The target is the RNA-binding protein KhpA from an Actinomycetota bacterium, possibly a single domain of it.

Target sequence: MSDEHATEMVARFARAMVEHPEEVSAVLGEDRGEPCVDLFVAEADRGQVIGRGGRGAHALRILLRAATGPRSAGGLGLRIVD

Starting nanobody, with residues numbered sequentially along the chain: QVQLQESGGGLVQAGGSLRLSCAASGRTFSLKLMGWFRQAPGKEREFVATIILRNGITYYTDSVKGRFTISRDNAKNTVYLQMNSLKPDDTAVYYCAAARRLVGNVFSEEGYDYWGQGTQVTVSS

Folding the sequences together gives this model.
Amino acid sequence: MSDEHATEMVARFARAMVEHPEEVSAVLGEDRGEPCVDLFVAEADRGQVIGRGGRGAHALRILLRAATGPRSAGGLGLRIVD
Amino acid sequence: QVQLQESGGGLVQAGGSLRLSCAASGRTFSLKLMGWFRQAPGKEREFVATIILRNGITYYTDSVKGRFTISRDNAKNTVYLQMNSLKPDDTAVYYCAAARRLVGNVFSEEGYDYWGQGTQVTVSS
């Protein structure tokens, strides 16, 4: 799966999780020299995306890594931007 | 609405530096994103750099990474583009752009609601 397709996949999942899906967007970004998905959500929806104990955010990160890369090359990270 | 005013363009020798400024006025509290595009003669306007105003996260087109730095001064409602190691290929009219929402592709013109009139940057060999 391409990085662009994986970025859109994350946005689609986030829209299903939140009260304000129209405020969700995602872009490819860079964190400390590594590519990552930067996910934007409404401030009121951040808790729904992060989830209890961070489990929502963790699940999205696992999904991205599974979708985008072999373990040796690394998958895309996820950053929930505010 | 919002008005954007660029400044800082000019003529510079290859290898030189310039700093562009873009001051926003009007209903600036609504802005979430500010950035720079450029248009060389005979070419389409292309993305250069953008910054998210709330958190300072930046994005750059590949050809300027390591040479250009976008930054912000929220107190002045101003963003800057520090352009170092300038090349003749950087010659263009540079446009400031701003958006109220972070929707769509922030690397394309369609992601931006407001535009400045442009400032000319000319890099001589």

Every structure here is computed, and every effect on binding is a computer's prediction, not a measurement.

## Design 1: V103Q

V103 sits in the binder's third loop, CDR3. What happens when this small greasy side chain gives way to a longer, polar glutamine?

Result: the substitution is predicted to be neutral, so the starting design remains the best design so far. V103 only grazes the target's S25, and Q103 only grazes the target's E23. One faint contact replaces another, which may be why little changes. Elsewhere, the binder's K32 gains a salt bridge with the target's E43, but this brings no predicted advantage overall.

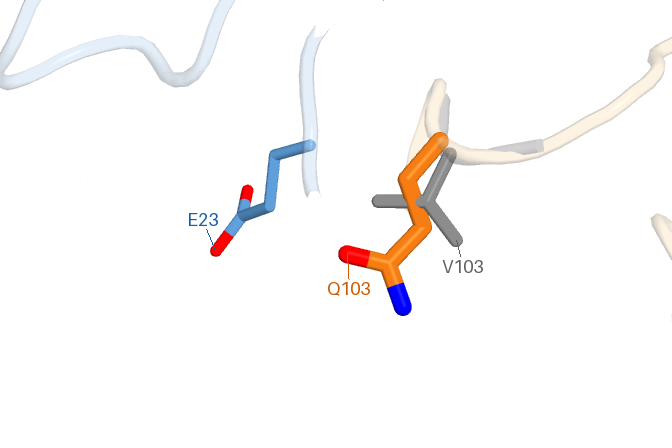
V103Q beside the target's E23, with the old side chain gray, the new one orange, the target blue, and the old binder laid onto the new pose. These views use one predicted model apiece and draw its polar contacts as dashes; the text goes by what most predictions agree on, which may be fewer bonds.

## Design 2: I57Y + V103T + V106I

Now three positions change together: I57 in CDR2, the second loop, and V103 and V106 in CDR3. Can an aromatic ring at 57, a small polar group at 103 and a slightly larger greasy side chain at 106 work as a set?

Result: together they are predicted to be beneficial, and all three are carried forward. I57 rests against the target's R79 and V81; Y57 keeps R79. T103 gains a hydrogen bond from its own backbone to S25, where V103 had only a light touch. V106 sits against V27, while I106 lightly touches V27 and F40. The binder's R101 also gains a salt bridge with the target's E23, a pairing of opposite charges that may help. The three substitutions were never separated, so none can claim the credit.

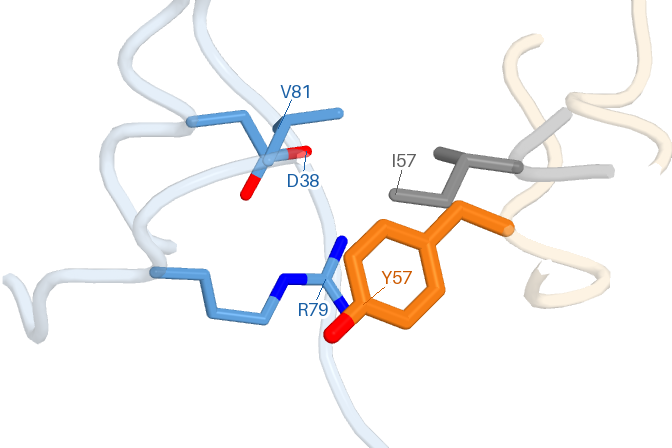
I57Y in the second loop, with the target's D38, R79 and V81.

## Design 3: Y57F + T103Y + G104L

Suppose Y57 loses its hydroxyl, T103 becomes a large aromatic residue, and G104, also in CDR3, gains a greasy side chain. Does the interface welcome more hydrophobic surface?

Result: strongly deleterious, by prediction, against the best design so far, which stays as it was. Before the change, Y57 lies on R79, the backbone of T103 bonds to S25, and G104 lightly meets S25, V27 and F40. None of the three new side chains is placed reliably, so their contacts cannot be read. The added greasy bulk may be hard to accommodate, but the blame cannot be divided among the three.

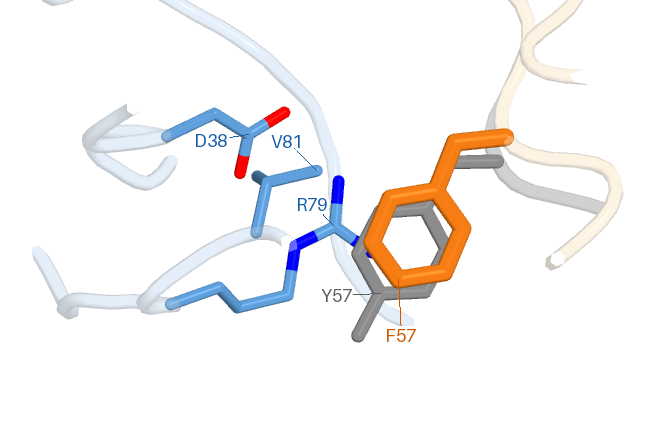
Y57F, with the target's D38, R79 and V81.

## Design 4: G104R

G104 has no side chain at all. What if this spot in CDR3 receives a long, positively charged arginine?

Result: the prediction is plainly deleterious, and glycine stays. G104 makes only light contact with the target's S25, V27 and F40. R104 has no dependable position in the model, so there is no new contact to set against the old ones. The target has acidic residues nearby, E22 and E23, yet a positive charge here brings no predicted gain. The contacts do not say why.

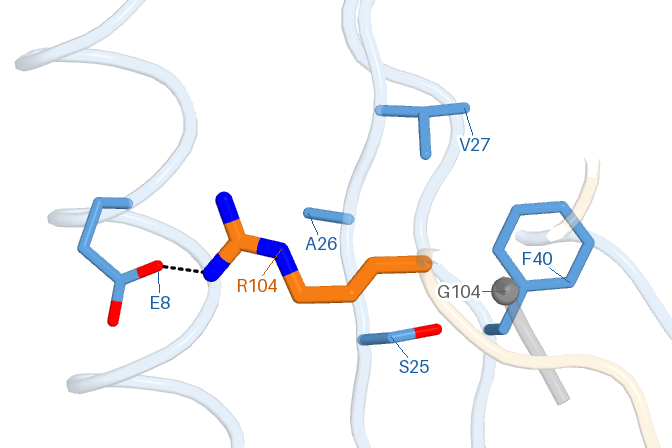
G104R, with the target's E8, S25, A26, V27 and F40.

## Design 5: Y57Q + Y59M + F107V

Here three aromatic rings go at once: Y57 and Y59 in CDR2, and F107 in CDR3. Can a polar chain, a flexible greasy chain and a small greasy chain stand in for them?

Result: this combination is predicted to be strongly deleterious, and all three rings are kept. In the best design so far, Y57 covers R79, Y59 lies against G29 and D38 and hydrogen-bonds to D38, and F107 rests on V27. The replacements cannot be located with confidence. Losing so much aromatic surface is a plausible reason for the setback, though the design cannot say which loss matters most.

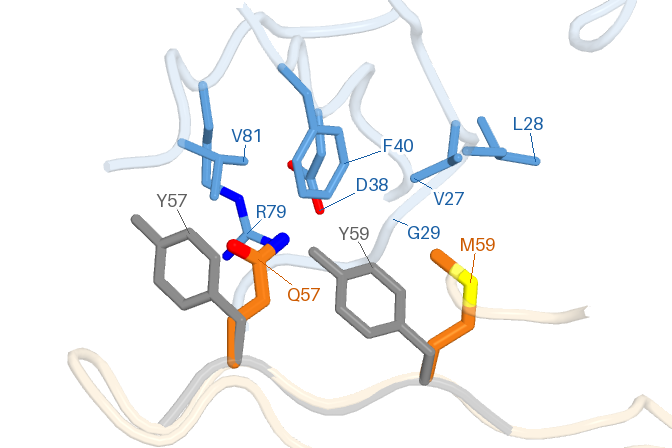
Y57Q and Y59M, laid onto the earlier design's pose, with the target's V27, L28, G29, D38, F40, R79 and V81.

## Design 6: Y59N

Take Y59 by itself. Asparagine is polar too, but it is much smaller and has no ring. Is polarity enough?

Result: apparently not, since Y59N is predicted to be strongly deleterious and the best design so far is unchanged. Y59 both lies against the target's G29 and D38 and hydrogen-bonds to D38. N59 is not settled in the model, so no replacement contact can be claimed. The likely problem is size: asparagine cannot offer the broad surface of tyrosine.

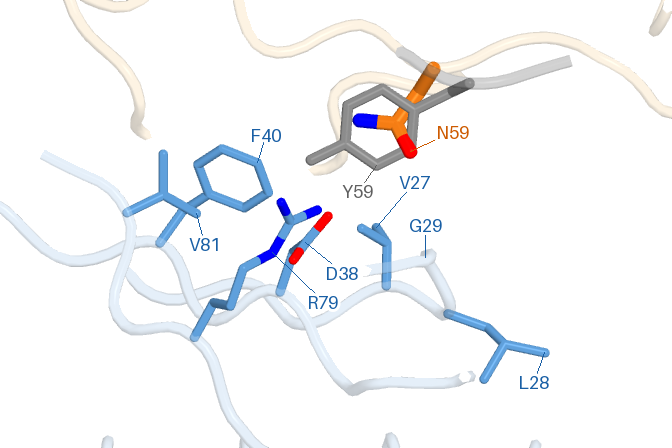
Y59N, with the target's V27, L28, G29, D38, F40, R79 and V81.

## Design 7: G104P

Glycine is the most flexible residue and proline the most rigid. How does CDR3 respond when one replaces the other at 104?

Result: against the best design so far, the substitution is predicted to be strongly deleterious, so G104 remains. The glycine's light contacts are with S25, V27 and F40 of the target, and P104 is not modelled reliably enough to compare. Proline's stiffness may keep the loop from taking a suitable shape, but that is an inference, not something the contacts show.

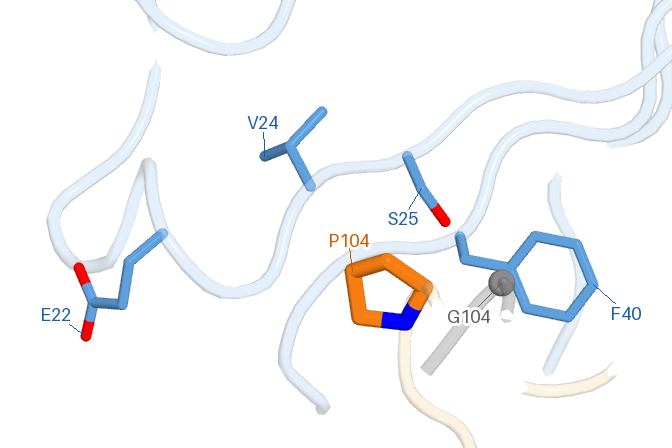
G104P, with the target's E22, V24, S25 and F40.

## Design 8: G104E

What if residue 104 carries a negative charge on a fairly long, flexible side chain?

Result: a strongly beneficial change is predicted, and E104 is carried forward. Its own contacts are modest: glycine lightly touches S25, V27 and F40, while glutamate lightly touches S25, A26 and V27. More happens elsewhere in the binder. I52 reaches V81, R54 forms a salt bridge with E43, and I106 settles more firmly on V27. The backbone hydrogen bond from T103 to S25 disappears. The gain may therefore come through the rest of the interface, since the contacts of E104 itself do not explain it.

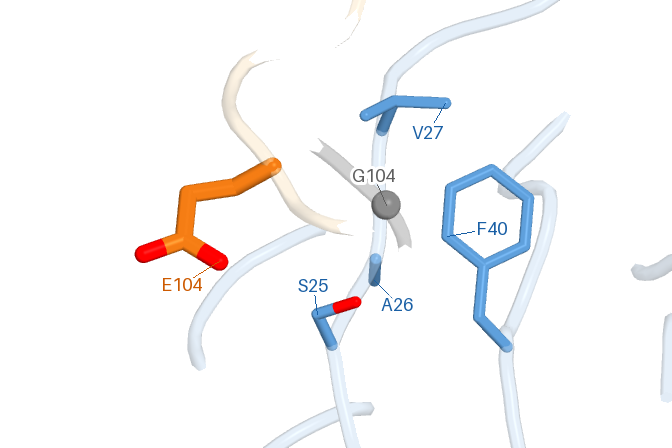
G104E, with the target's S25, A26, V27 and F40.

## Design 9: F107Y

Phenylalanine and tyrosine differ by a single hydroxyl group. Does that group matter at position 107 in CDR3?

Result: F107Y is predicted to be beneficial, and tyrosine joins the best design so far. F107 rests on the target's V27; the side chain of Y107 instead hydrogen-bonds to the backbone of L28. That new polar contact is a reasonable source of the gain. It comes with losses elsewhere, as I52 no longer reaches V81 and R54 gives up a salt bridge with D82.

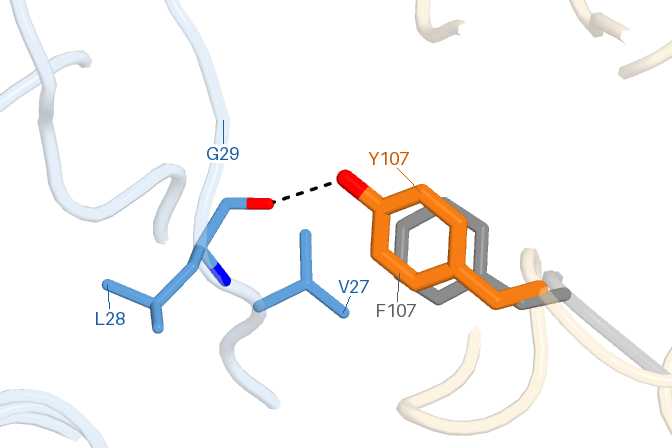
F107Y, with the target's V27, L28 and G29.

## Design 10: L102P

L102 is a greasy residue in CDR3. Can proline, also greasy but rigid, take its place?

Result: the predicted effect is strongly deleterious, and L102 stays. Locally, little seems wrong: both residues lie on the target's F40, and P102 even adds a hydrogen bond from its backbone to S25. The surroundings fare worse. I52 and I106 both leave F40, and R101 exchanges its salt bridge with E23 for simple packing. Proline's rigidity may disturb the loop around it.

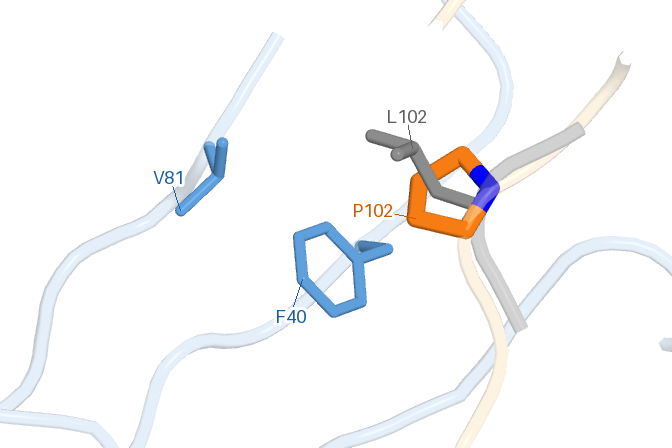
L102P, with the target's F40 and V81.

## Design 11: Y59F

Return to Y59, and this time remove only its hydroxyl. Is the ring sufficient on its own?

Result: no, according to the prediction, which is strongly deleterious compared with the best design so far. Y59 lies against G29 and D38 and also hydrogen-bonds to D38. Phenylalanine keeps the ring but cannot make that side-chain hydrogen bond, a likely reason for the loss. The model leaves F59 without a reliable position, so its remaining contacts are unknown. Y59 is retained.

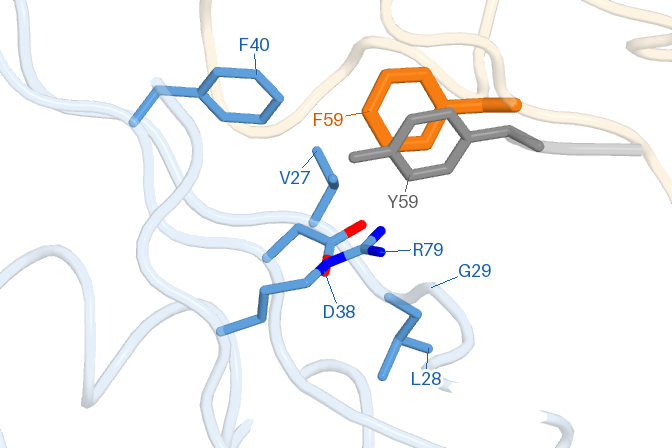
Y59F, with the target's V27, L28, G29, D38, F40 and R79.

## Design 12: Y57W

If an aromatic ring sits at 57, would a larger one do more?

Result: Y57W is predicted to be strongly deleterious, and Y57 stays. The contacts alone would suggest otherwise. Y57 lies on R79 and V81; W57 covers both and adds D38, while R54 gains a salt bridge with D82. More contacts do not bring a better prediction here, and the contacts do not explain why. Tryptophan's extra bulk may carry a cost they fail to show.

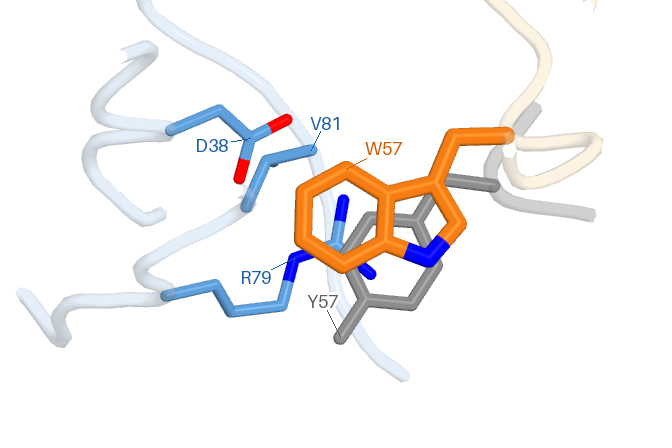
Y57W, with the target's D38, R79 and V81.

## Design 13: Y107W

The same question applies to CDR3. Can tryptophan, larger but still aromatic, replace Y107?

Result: the substitution is predicted to be strongly deleterious, leaving the best design so far in place. The side chain of Y107 hydrogen-bonds to the backbone of the target's L28. W107 has no trustworthy placement, so nothing shows that this bond is replaced. The larger ring may simply not suit the space that tyrosine fills.

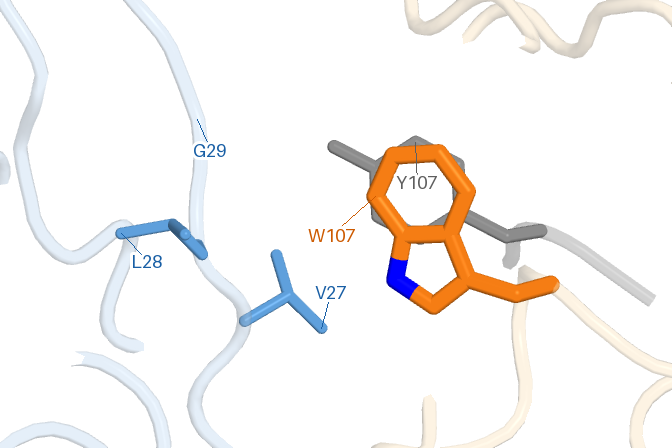
Y107W, with the target's V27, L28 and G29.

## Design 14: Y57E

What if Y57 gives up its ring for a negative charge, in a region where the target presents the positively charged R79?

Result: even with that possible attraction, Y57E is predicted to be strongly deleterious, and tyrosine is kept. Y57 rests on both R79 and V81. E57 is not positioned confidently, and no salt bridge with R79 is seen. A charged chain is a poor match for the greasy V81, which may be part of the reason.

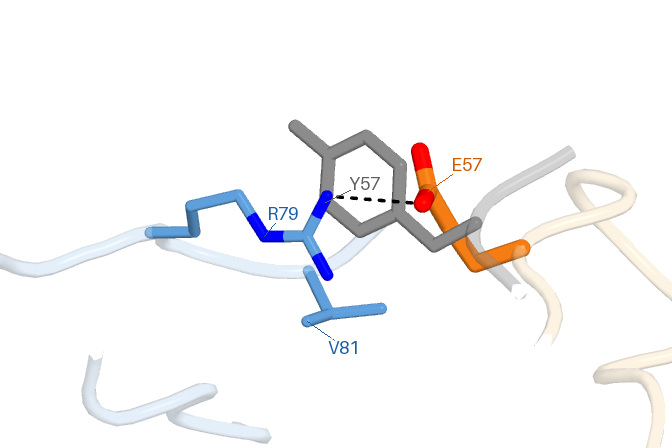
Y57E, with the target's R79 and V81.

## Design 15: E104T

Threonine is shorter than glutamate and carries no charge. Can it serve at 104?

Result: prediction puts this change as strongly deleterious, so E104 stays. Both side chains brush the same three target residues, S25, A26 and V27. Around them, Y59 gains contact with V27 while I106 loses F40. That lost greasy contact may contribute, but it seems a small change for so large an effect.

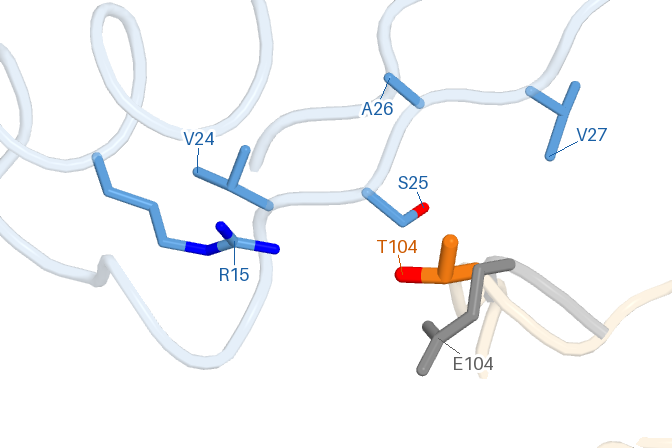
E104T, with the target's R15, V24, S25, A26 and V27.

## Design 16: Y107L

Leucine is greasy, with neither a ring nor a hydroxyl. Is hydrophobic character enough at 107?

Result: it is predicted not to be, with a strongly deleterious effect against the best design so far. Y107 uses its side chain to hydrogen-bond to the backbone of L28. Leucine's side chain cannot form such a bond, which probably counts against it. L107 itself is not placed with confidence, and Y107 is kept.

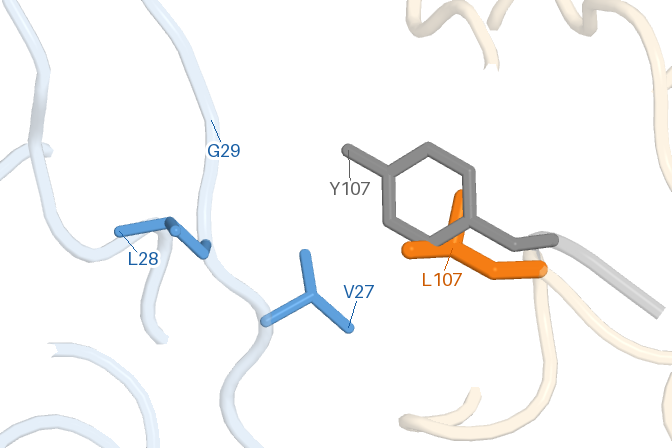
Y107L, with the target's V27, L28 and G29.

## Design 17: E104D

Aspartate keeps glutamate's negative charge on a slightly shorter side chain. Does that small difference matter?

Result: yes, and greatly, since E104D is predicted to be strongly deleterious. Glutamate remains. The listed contacts are identical, with both residues lightly touching S25, A26 and V27, so they do not explain the result. With the charge unchanged, side-chain length is the natural suspect.

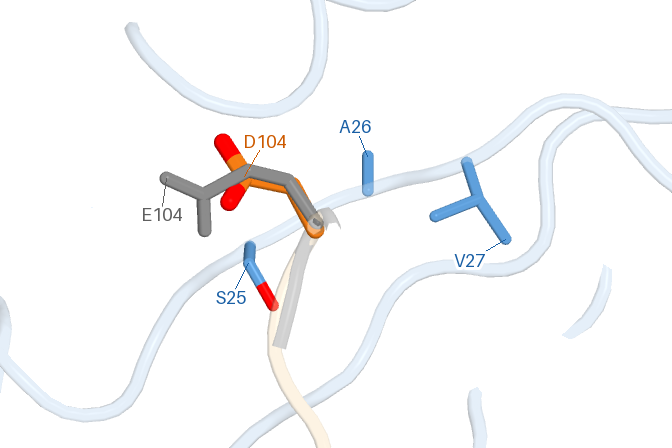
E104D, with the target's S25, A26 and V27.

## Design 18: R101E

R101 in CDR3 is positively charged. What follows when that charge is reversed?

Result: a strongly deleterious effect is predicted, and the best design so far keeps R101. The arginine forms a salt bridge with the target's E23. E101 makes no steady contact with the target. Two negative charges repel, so glutamate facing E23, with E22 next to it, is a likely mismatch.

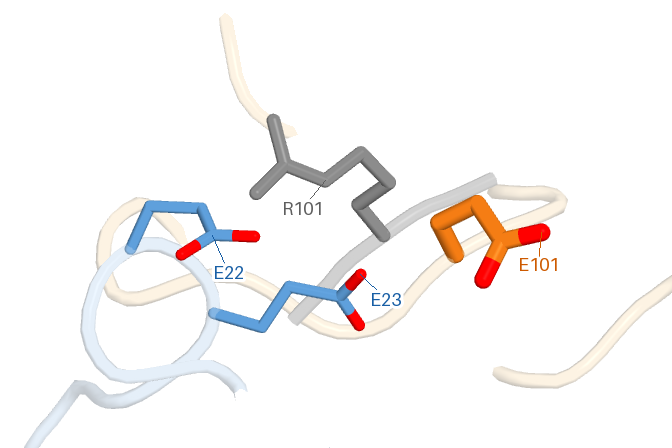
R101E, with the target's E22 and E23.

## Design 19: Y57L + Y59H + Y107P

Finally, three tyrosines change together, to a greasy leucine, a smaller ring in histidine and a rigid proline. Can the two loops manage without them?

Result: the set is predicted to be strongly deleterious, and none of it is adopted. The tyrosines give contact with R79 and V81 from 57, contact with G29 and D38 plus a hydrogen bond to D38 from 59, and a hydrogen bond to the backbone of L28 from 107. No replacement is placed reliably. Losing these mixed aromatic and polar contacts probably hurts, but the shares cannot be separated.

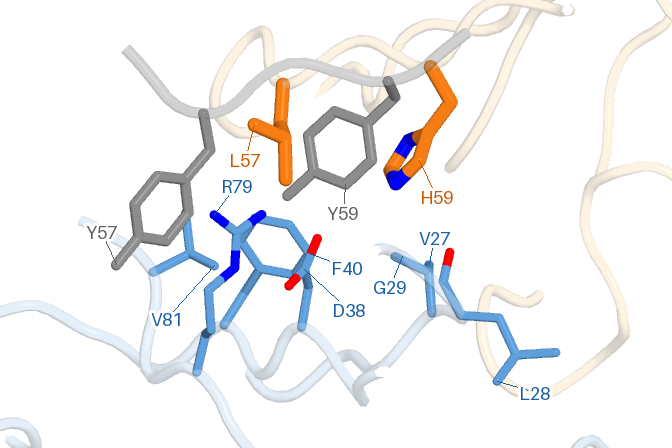
Y57L and Y59H, with the target's V27, L28, G29, D38, F40, R79 and V81.

## The overall best

The best design overall is the one reached with F107Y. It carries I57Y, V103T, V106I, G104E and F107Y, and is predicted to be strongly beneficial compared with the start.

Final design: QVQLQESGGGLVQAGGSLRLSCAASGRTFSLKLMGWFRQAPGKEREFVATIILRNGYTYYTDSVKGRFTISRDNAKNTVYLQMNSLKPDDTAVYYCAAARRLTENIYSEEGYDYWGQGTQVTVSS

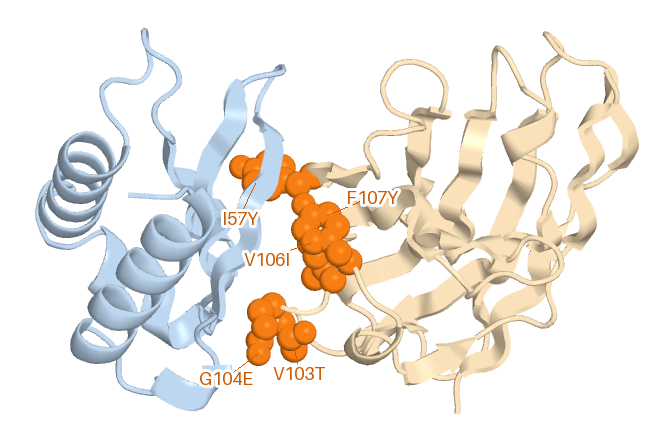
The whole final complex, with the target pale blue, the binder pale orange, and the side chains that differ from the start as orange spheres.

## What this target wants from a binder

The predictions favor tyrosine at three binder positions. Y59 needs both its ring and its hydroxyl, to lie against G29 and D38 and to bond with D38; phenylalanine and asparagine each fail alone. Y107 is favored for its hydrogen bond to the backbone of L28, and phenylalanine, tryptophan and leucine are all predicted to be inferior. Y57 suits R79 and V81 better than tryptophan or glutamate, although its arrival came with two other substitutions, so its own gain is unproven.

Charge should match the target's acidic patches. R101 faces E23, and reversing its charge is strongly disfavored. R54 pairs with E43 and K65 with E30, but neither was varied, so their importance is only suggested.

Greasy side chains suit F40 and V27. I52, L102 and I106 supply them, though I52 was never varied, I106 came in a group, and L102 was tested only against proline, which is best avoided there.

Position 104 is the most exacting. Glutamate is favored over glycine, arginine, proline, threonine and even aspartate, for reasons the contacts do not reveal. Position 103 looks more tolerant: glutamine is neutral in the starting design, and threonine's own effect is unknown.

The broader lesson is to judge a substitution by more than its contact count. Tryptophan at 57 gains contacts and is still predicted to be much worse.